Engineer: A helical phenylalanine stands out at this site, with leucines and arginines nearby. It belongs to the target, an HD-GYP domain-containing protein, and I have a series of variants of a 65-residue minibinder against it.

The target is: MGIEFAESERAAGEAFVRLAGTVDEFESYAQPHASRVARISDALAERFRLSRADRTSIVFAALLHDIGEMTMGRDYIKRAGPLGEAERLDLQRHPVIGEQEAARAGAERSVQLLVRWHHEWFSGAGYPDALRGEQIPLGARILRVADAYAALTDARPFRPAGTEIEARKHLILWAGLEFDPHVVRAFLALEGLPELRSFARERRTEEQTAVEEQTSVDEEPAVKDSAETPGDGEVVHVGEQAVENPLMNAE

The starting binder is: MEPFEIEYLFEGDIPLKAEAEWHEYTGFWAVIVSDEDGEIIDAFLLDEDEVKEFYKYLLERRVKQ

In silico complex, binder last:
Amino acid sequence: MGIEFAESERAAGEAFVRLAGTVDEFESYAQPHASRVARISDALAERFRLSRADRTSIVFAALLHDIGEMTMGRDYIKRAGPLGEAERLDLQRHPVIGEQEAARAGAERSVQLLVRWHHEWFSGAGYPDALRGEQIPLGARILRVADAYAALTDARPFRPAGTEIEARKHLILWAGLEFDPHVVRAFLALEGLPELRSFARERRTEEQTAVEEQTSVDEEPAVKDSAETPGDGEVVHVGEQAVENPLMNAE
Amino acid sequence: MEPFEIEYLFEGDIPLKAEAEWHEYTGFWAVIVSDEDGEIIDAFLLDEDEVKEFYKYLLERRVKQ
């Protein structure tokens, strides 16, 4: 793992790490994928200066985020090639099932909701609730980016890992649609050439904005259906370029 | 600020190319850095103040034509 838990959380954390390993095996990851998602998510949460309690919730949610897929037990998760339409719709149930399984595993409500919403899109085109923008808790917006990056860069027997640069370009391409642009910006600033990385600084305004975004999670959306969602096409622009989203099958 | 493309010397002697475009959809500048073979080696999203600082850094190190 590589993430340290406070004494009071150690037993739960160790249990969730073991469960994450089982889910990774079900998903055919050769390496600890869910733990990598957790490490990235924690680094982002730290950059947003979230509390230790919020960081723990995000780490736990990252470890458990695909537990619903294992419960569903579908053969198509392991199959090479793109999912059919019916399979994609069926798979969209895993966050709701995962919320229930996180509760059964003893995770707190905050963790359960992060698992439920880890496929919500910033634009409102995600699932299961079609939340948009700041209706999505910051932790779930962080998870979306961390999971996508890890999924693109972690190898599976039937899909080779992409390069880190390709994954960074993918995050930029879908920023404002699938991903919160502020989270993408923060992620891109975690790595890269040290001198160049220093230009993408943390700012107090971003910290204050992130706190305010979390406090608005209970408000009803006033935003219309997303006109920014790439419609039926799995095609999206970097600012408007047409490309296929390679994560359609990696959920 | 205007979009730019600048060839510059990183760390005094490594030729790189930086490109910056306004990314209206996100409200950030998208910045791509590539090596002399055209391989992308870094990518960022910068706000207006950050990209202006980056531009000044590049001009000080610009490959003169």

Analyst: That residue is the target's Phe199, which meets the binder's helix, while the binder's fourth strand runs past target Arg185 and Leu196. Three-digit positions always belong to the target. Every structure and change in binding here is predicted rather than measured. Each round modifies the template, meaning the best design so far, and is judged against it.

Engineer: True or false: Tyr25Pro+Phe44Ile would cost the binder some binding.

Analyst: False; predicted binding rises greatly, and this becomes the template. On the fourth strand, Ile44 keeps the phenylalanine's contacts with target Leu196 and Arg197 and adds Leu188 and Ala189. Loop residue Tyr25 rests against Gly176 and Leu177, whereas proline only grazes that region. The binder shifts, gaining a salt bridge from Asp42 to Arg197 and a backbone hydrogen bond from Leu45 to Arg185, but losing one from Ala43 to Arg168. Isoleucine may fit the hydrophobic patch better, though the pair shares the credit.

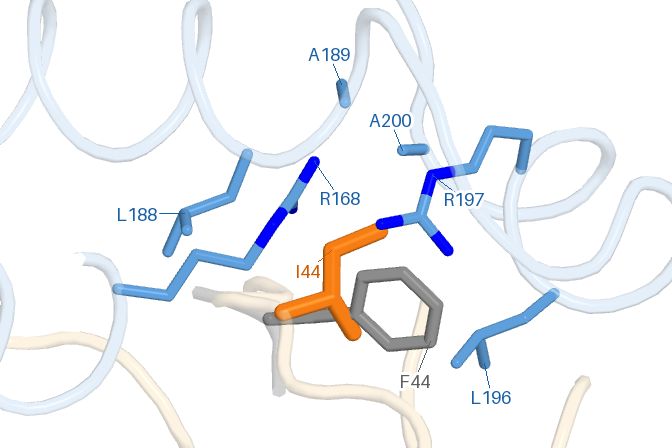
Phe44Ile near target Leu188, Ala189, Leu196 and Arg197, with the old side chain gray, the new one orange and target residues blue. Here and below, any dashes link polar atoms that lie close in one sampled model; some don't hold up in repeat predictions, and the text doesn't count them.

Engineer: What verdict would you give Glu50Ile?

Analyst: Unfavourable; predicted binding drops sharply. In the binder's helix, Glu50 forms a salt bridge with target Arg185, hydrogen-bonds to the Arg201 backbone and lies against Phe199 and Ala200. The variant cannot be placed reliably, plausibly because isoleucine's side chain can make neither polar interaction.

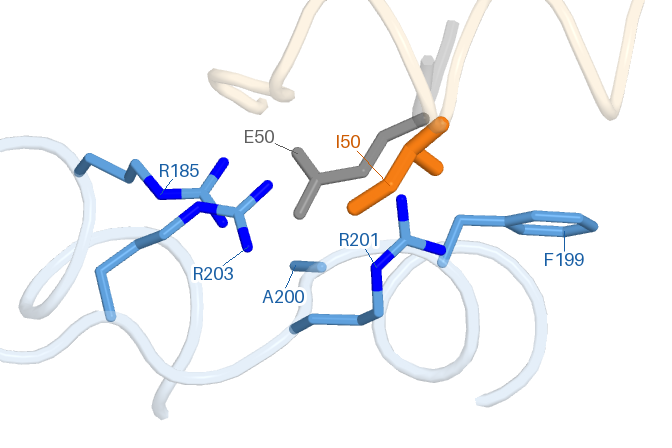
Glu50Ile laid onto the template's pose, near target Arg185, Phe199 and Arg201.

Engineer: Classify Glu11Asp+Leu45Val as affinity-enhancing, affinity-reducing or neutral.

Analyst: Strongly affinity-reducing, by prediction. On the fourth strand, Leu45 nestles against target Val184, Arg185 and Leu188. Valine touches Ile172 and Arg185 but loses Val184, Leu188 and the backbone hydrogen bond. The shorter loop residue Asp11 also loses a faint contact with Glu195. Valine's limited reach is a likely cause, though it is not isolated.

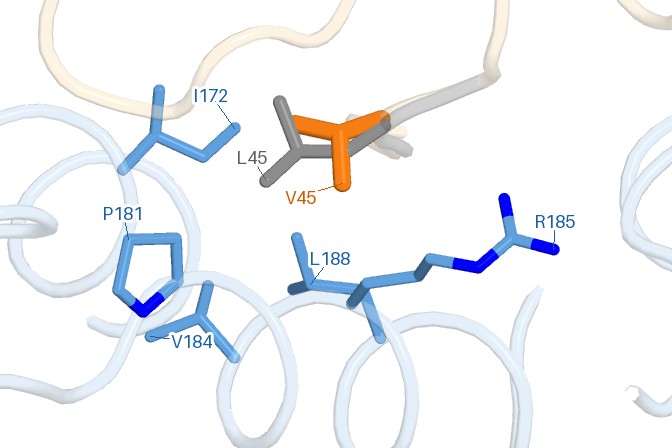
Leu45Val among target Ile172, Val184, Arg185 and Leu188.

Engineer: Does Asp42Glu+Leu45Ile make the binder stick better?

Analyst: No, modelled binding is much worse. On the fourth strand, Glu42 keeps the hydrogen bond to the target's Leu193 backbone but pairs with Arg168 instead of Arg197. Ile45 keeps leucine's neighbours and adds Ile172, yet loses the backbone bond to Arg185. The binder shifts, and its Ile44 leaves Arg197. Both mutations conserve chemistry, which suggests that length and branching matter along this strand.

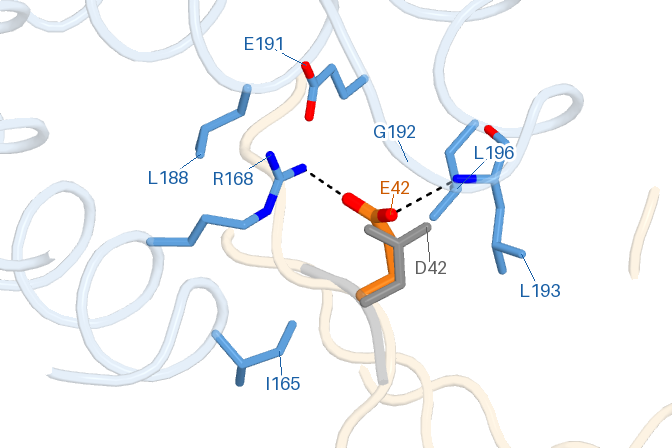
Asp42Glu beside target Arg168, Gly192, Leu193 and Leu196.

Engineer: Does Leu46Asp+Glu53Leu strengthen or weaken the complex?

Analyst: It is predicted to weaken it greatly, and no dependable bound arrangement emerges. In the template, strand residue Leu46 touches target Ala200, while helix residue Glu53 lies against Phe199 and pairs with Arg201. Putting charge at a nonpolar contact could hurt, as could removing a salt bridge.

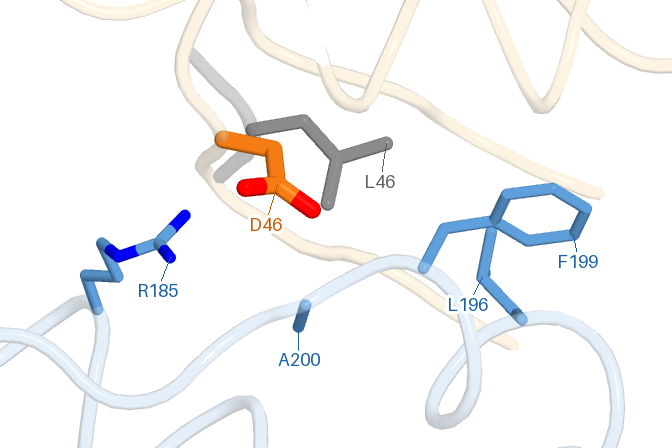
Leu46Asp laid onto the template's pose, near target Leu196, Phe199 and Ala200.

Engineer: True or false: Ile44Val would cost the binder some binding.

Analyst: True, the predicted loss is large. Isoleucine reaches target Leu188, Ala189, Leu196 and Arg197, but valine retains only Leu196. The binder shifts, and its Asp42 loses the salt bridge to Arg197. The side chains differ by a single carbon, which apparently helps fill this patch.

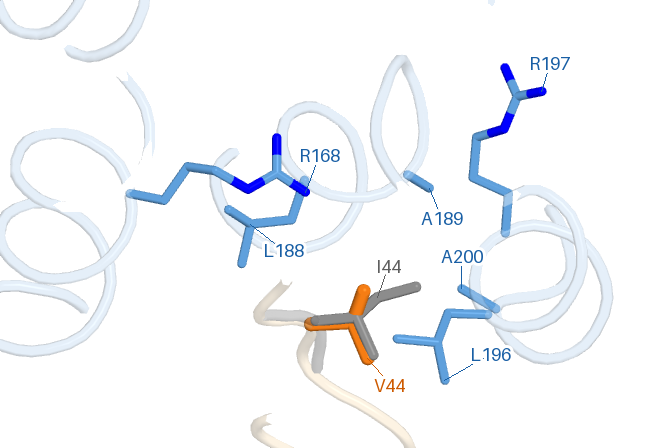
Ile44Val facing target Leu188, Ala189, Leu196 and Arg197.

Engineer: What is your verdict on Pro25Gln?

Analyst: Neutral; computed binding is about flat, so the template keeps proline. Where proline skims the target, glutamine hydrogen-bonds to the backbones of Leu173 and Ala175 and rests on Leu177. Meanwhile, binder Asp42 and Ile44 lose their interactions with Arg197. The gains and losses may cancel, or the new bonds may merely replace bonds to water.

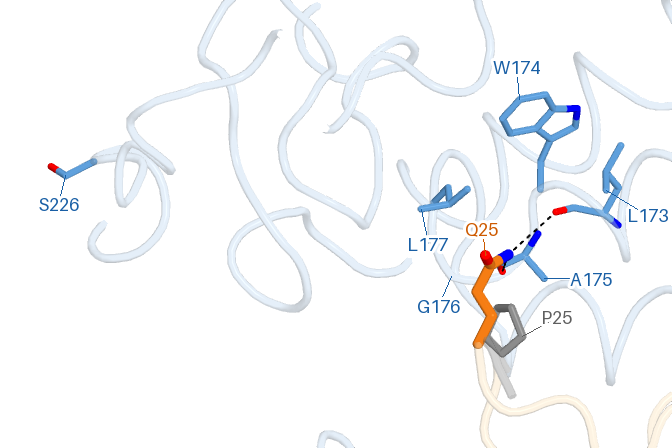
Pro25Gln beside target Leu173, Ala175 and Leu177.

Engineer: How would you classify the effect of Leu16Tyr+Glu50Thr on affinity?

Analyst: Strongly reducing, in the prediction. Position 16, on the second strand, only brushes target Leu193 with either side chain. Thr50 keeps Phe199 but loses Ala200, the Arg185 salt bridge and the bond to the Arg201 backbone. The binder shifts, its Asp47 takes up Arg185, and its Ile44 leaves Leu196. As with Glu50Ile, losing the long acidic side chain is the likely problem.

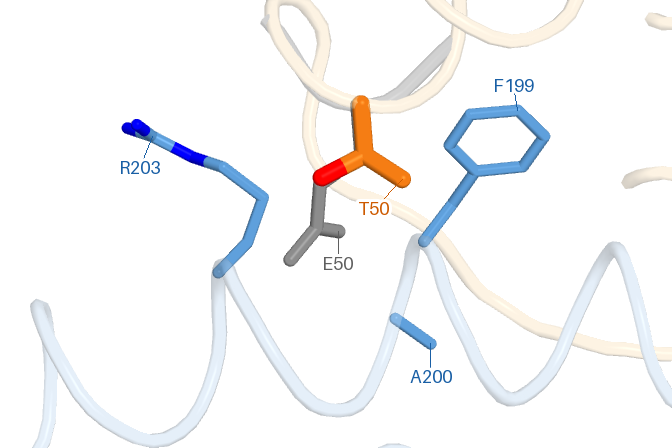
Glu50Thr near target Phe199, Ala200 and Arg203, with the old binder laid onto the new pose.

Engineer: Would Thr26Trp+Leu45Arg help the binder stick?

Analyst: No, expected binding is far worse, with no trustworthy placement. In the template, loop residue Thr26 sits against target Ala175 and Pro181, where tryptophan may be too bulky. Arg45 would bring positive charge to the nonpolar Val184 and Leu188, right beside Arg185. Either mutation could be responsible.

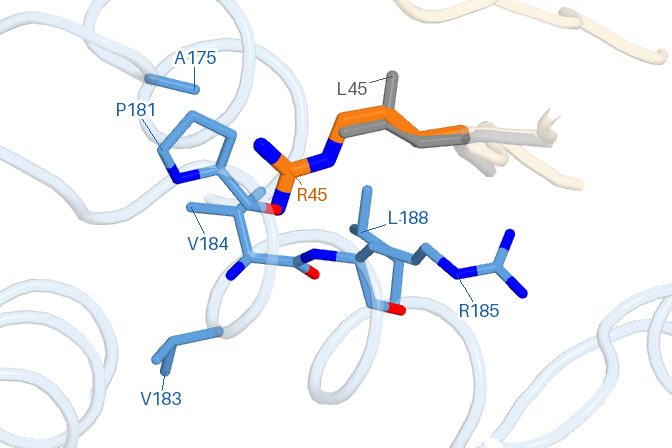
Leu45Arg laid onto the template's pose, among target Val184, Arg185 and Leu188.

Engineer: Is the complex stronger or weaker with Phe10Asn+Asp42Ile?

Analyst: Much weaker, by prediction, and its geometry is uncertain. Phe10, on the first strand, leans on target Glu195, and asparagine offers less surface. Isoleucine cannot reproduce Asp42's salt bridge to Arg197, nor offer a side-chain hydrogen bond to the Leu193 backbone. These possible costs cannot be separated here.

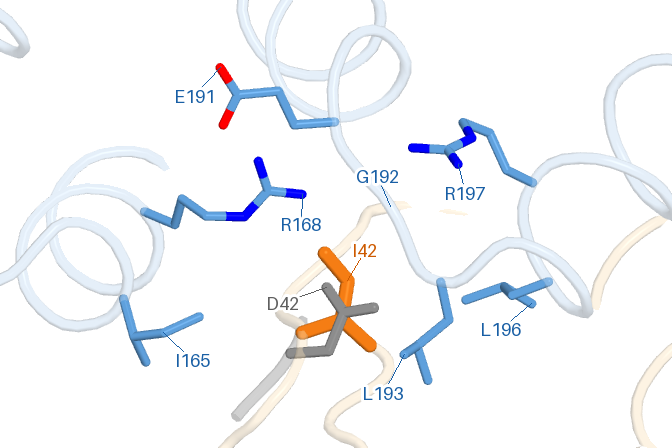
Asp42Ile near target Arg168, Leu193, Leu196 and Arg197.

Engineer: True or false: Asp49Ser would cost some binding.

Analyst: True, predicted binding falls. Asp49, in the binder's helix, only grazes target Arg201, and serine makes no lasting contact. Binder Ala43 even regains its backbone bond to Arg168, so the contacts do not explain the loss. Longer-range attraction to the target's arginines may contribute.

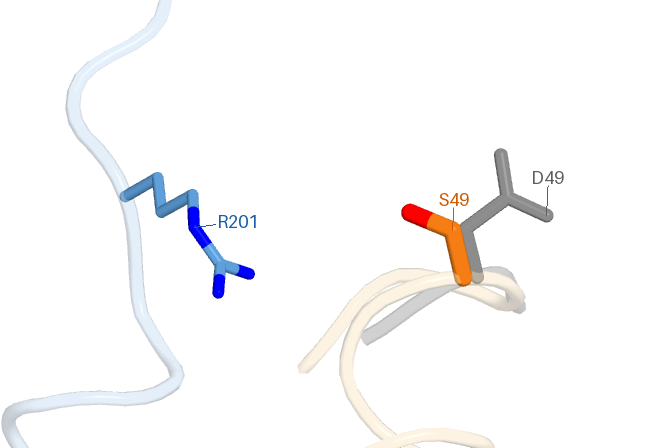
Asp49Ser near target Arg201.

Engineer: What verdict does His23Tyr+Ile44Val get?

Analyst: Unfavourable; computed binding falls steeply. On the second strand, Tyr23 keeps histidine's contact with target Ile172 and adds packing and a hydrogen bond at Leu173. But Val44 again holds only Leu196, the binder shifts, and the Arg197 salt bridge goes. Whatever tyrosine contributes, it does not rescue valine.

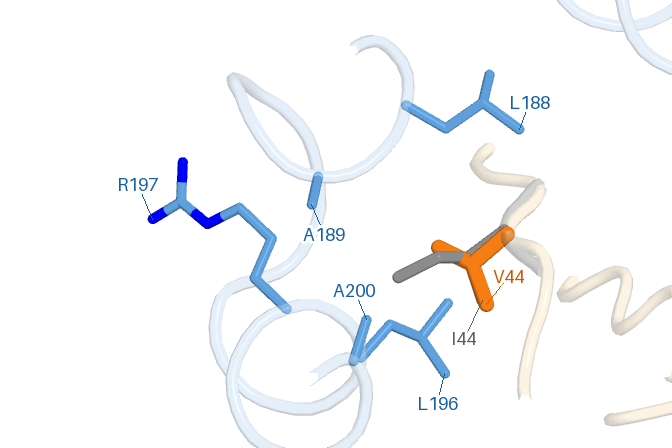
Ile44Val beside target Leu188, Ala189, Leu196 and Arg197.

Engineer: Is Phe10Tyr+Ile40Asp affinity-enhancing, affinity-reducing or neutral?

Analyst: Affinity-enhancing, by prediction, and both mutations join the template. Tyr10 keeps target Glu195 and adds Leu193. In a binder loop, Asp40 retains isoleucine's contact with Ile165 and forms a salt bridge with Lys169. Binder His23 also gains a hydrogen bond to the Ile172 backbone. Matching the lysine's charge is an appealing explanation, but neither mutation appears alone.

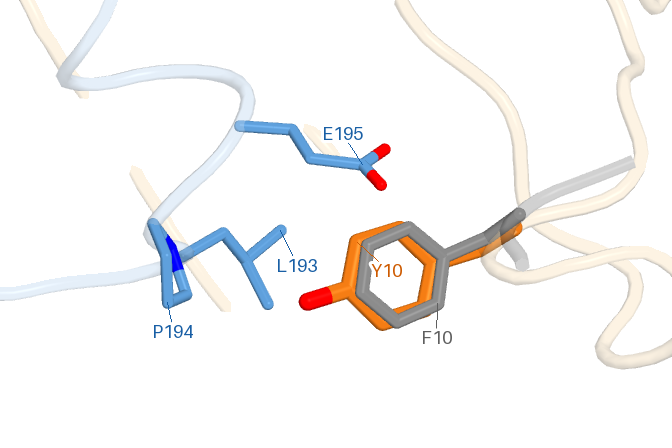
Phe10Tyr beside target Leu193, Pro194 and Glu195.

Engineer: Does Ile44Val+Glu50Ile make this template stick better?

Analyst: No, predicted binding is far worse, and the binder has no convincing position. The pair shortens the side chain facing target Leu188 and Leu196 and removes a glutamate that now pairs with both Arg185 and Arg201. The result agrees with each mutation's effect alone.

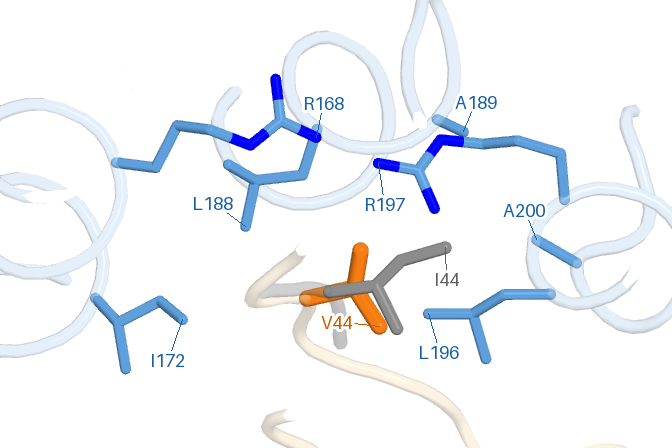
Ile44Val laid onto the template's pose, near target Leu188, Ala189 and Leu196.

Engineer: Does Glu53Asn+Phe54Trp strengthen or weaken the complex?

Analyst: Neither; modelled binding is about the same, and the template stands. In the binder's helix, Asn53 keeps target Phe199 but loses the Arg201 salt bridge. Trp54 covers Leu196 and Phe199 as phenylalanine does, and binder Val31 gains contact with Leu196. That salt bridge may be dispensable, or the added packing may offset its loss.

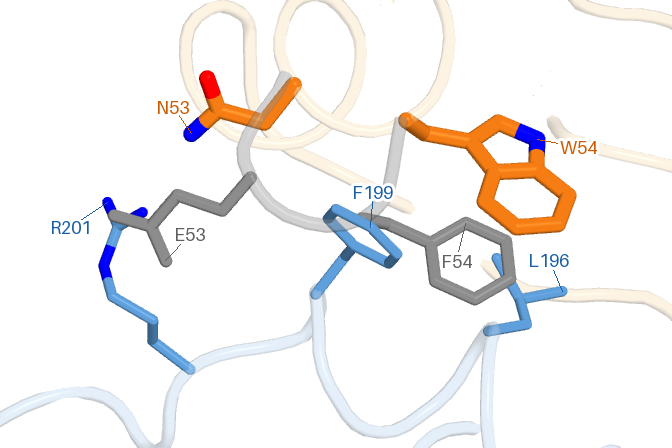
Glu53Asn+Phe54Trp around target Leu196, Phe199 and Arg201.

Engineer: True or false: Thr26Ser would cost the binder some binding.

Analyst: False; it gains predicted binding and enters the template. Serine keeps threonine's contacts with target Ala175 and Pro181 and adds a backbone-to-backbone hydrogen bond with Ala175. Binder His23 trades packing against Ile172 for Leu173 and Ala175 and bonds to the Leu173 backbone, although Leu45 loses Leu188. Removing a methyl group may let the loop settle closer, consistent with the poor showing of the variant carrying tryptophan here.

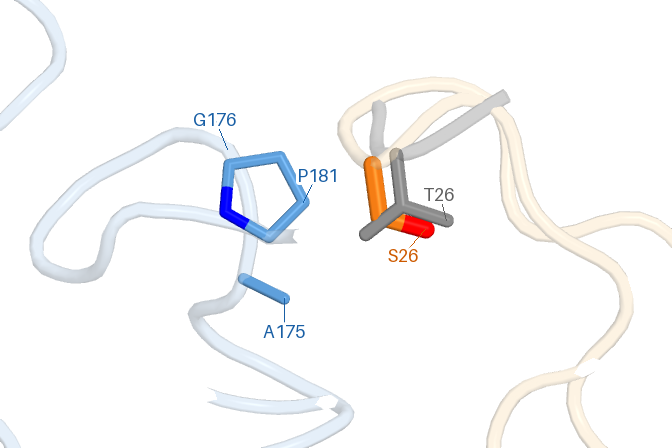
Thr26Ser beside target Ala175, Gly176 and Pro181.

Engineer: Which design is best overall?

Analyst: The one carrying Phe10Tyr+Tyr25Pro+Thr26Ser+Ile40Asp+Phe44Ile. Its predicted binding is far better than the starting binder's, and its interface is modelled with confidence.

Its sequence is: MEPFEIEYLYEGDIPLKAEAEWHEPSGFWAVIVSDEDGEDIDAILLDEDEVKEFYKYLLERRVKQ

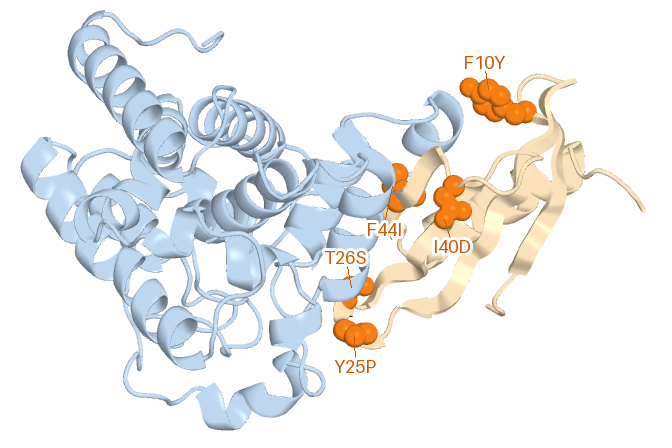
The whole final complex, with the target pale blue, the binder pale orange and side chains that differ from the start as orange spheres.

Engineer: What does this target want from a binder?

Analyst: The predictions favor a closely fitted hydrophobic strand flanked by acidic residues. The clearest binder preferences are isoleucine at 44 against target Leu188 and Leu196, glutamate at 50 for Arg185 and the Arg201 backbone, a small serine at 26 beside Ala175, and aspartate at 49. Paired mutations give less direct support for leucines at 45 and 46, aspartates at 40 and 42, and an aromatic ring at 10. Position 25 accepts proline or glutamine, and the helix over Phe199 tolerates asparagine at 53 together with tryptophan at 54.

They argue against shortening Ile44 or removing the charge at 49 or 50 and, less directly, against beta-branching at 45, charge at 45 or 46, and bulk at 26. Even a conservative mutation on the fourth strand can carry a large predicted cost.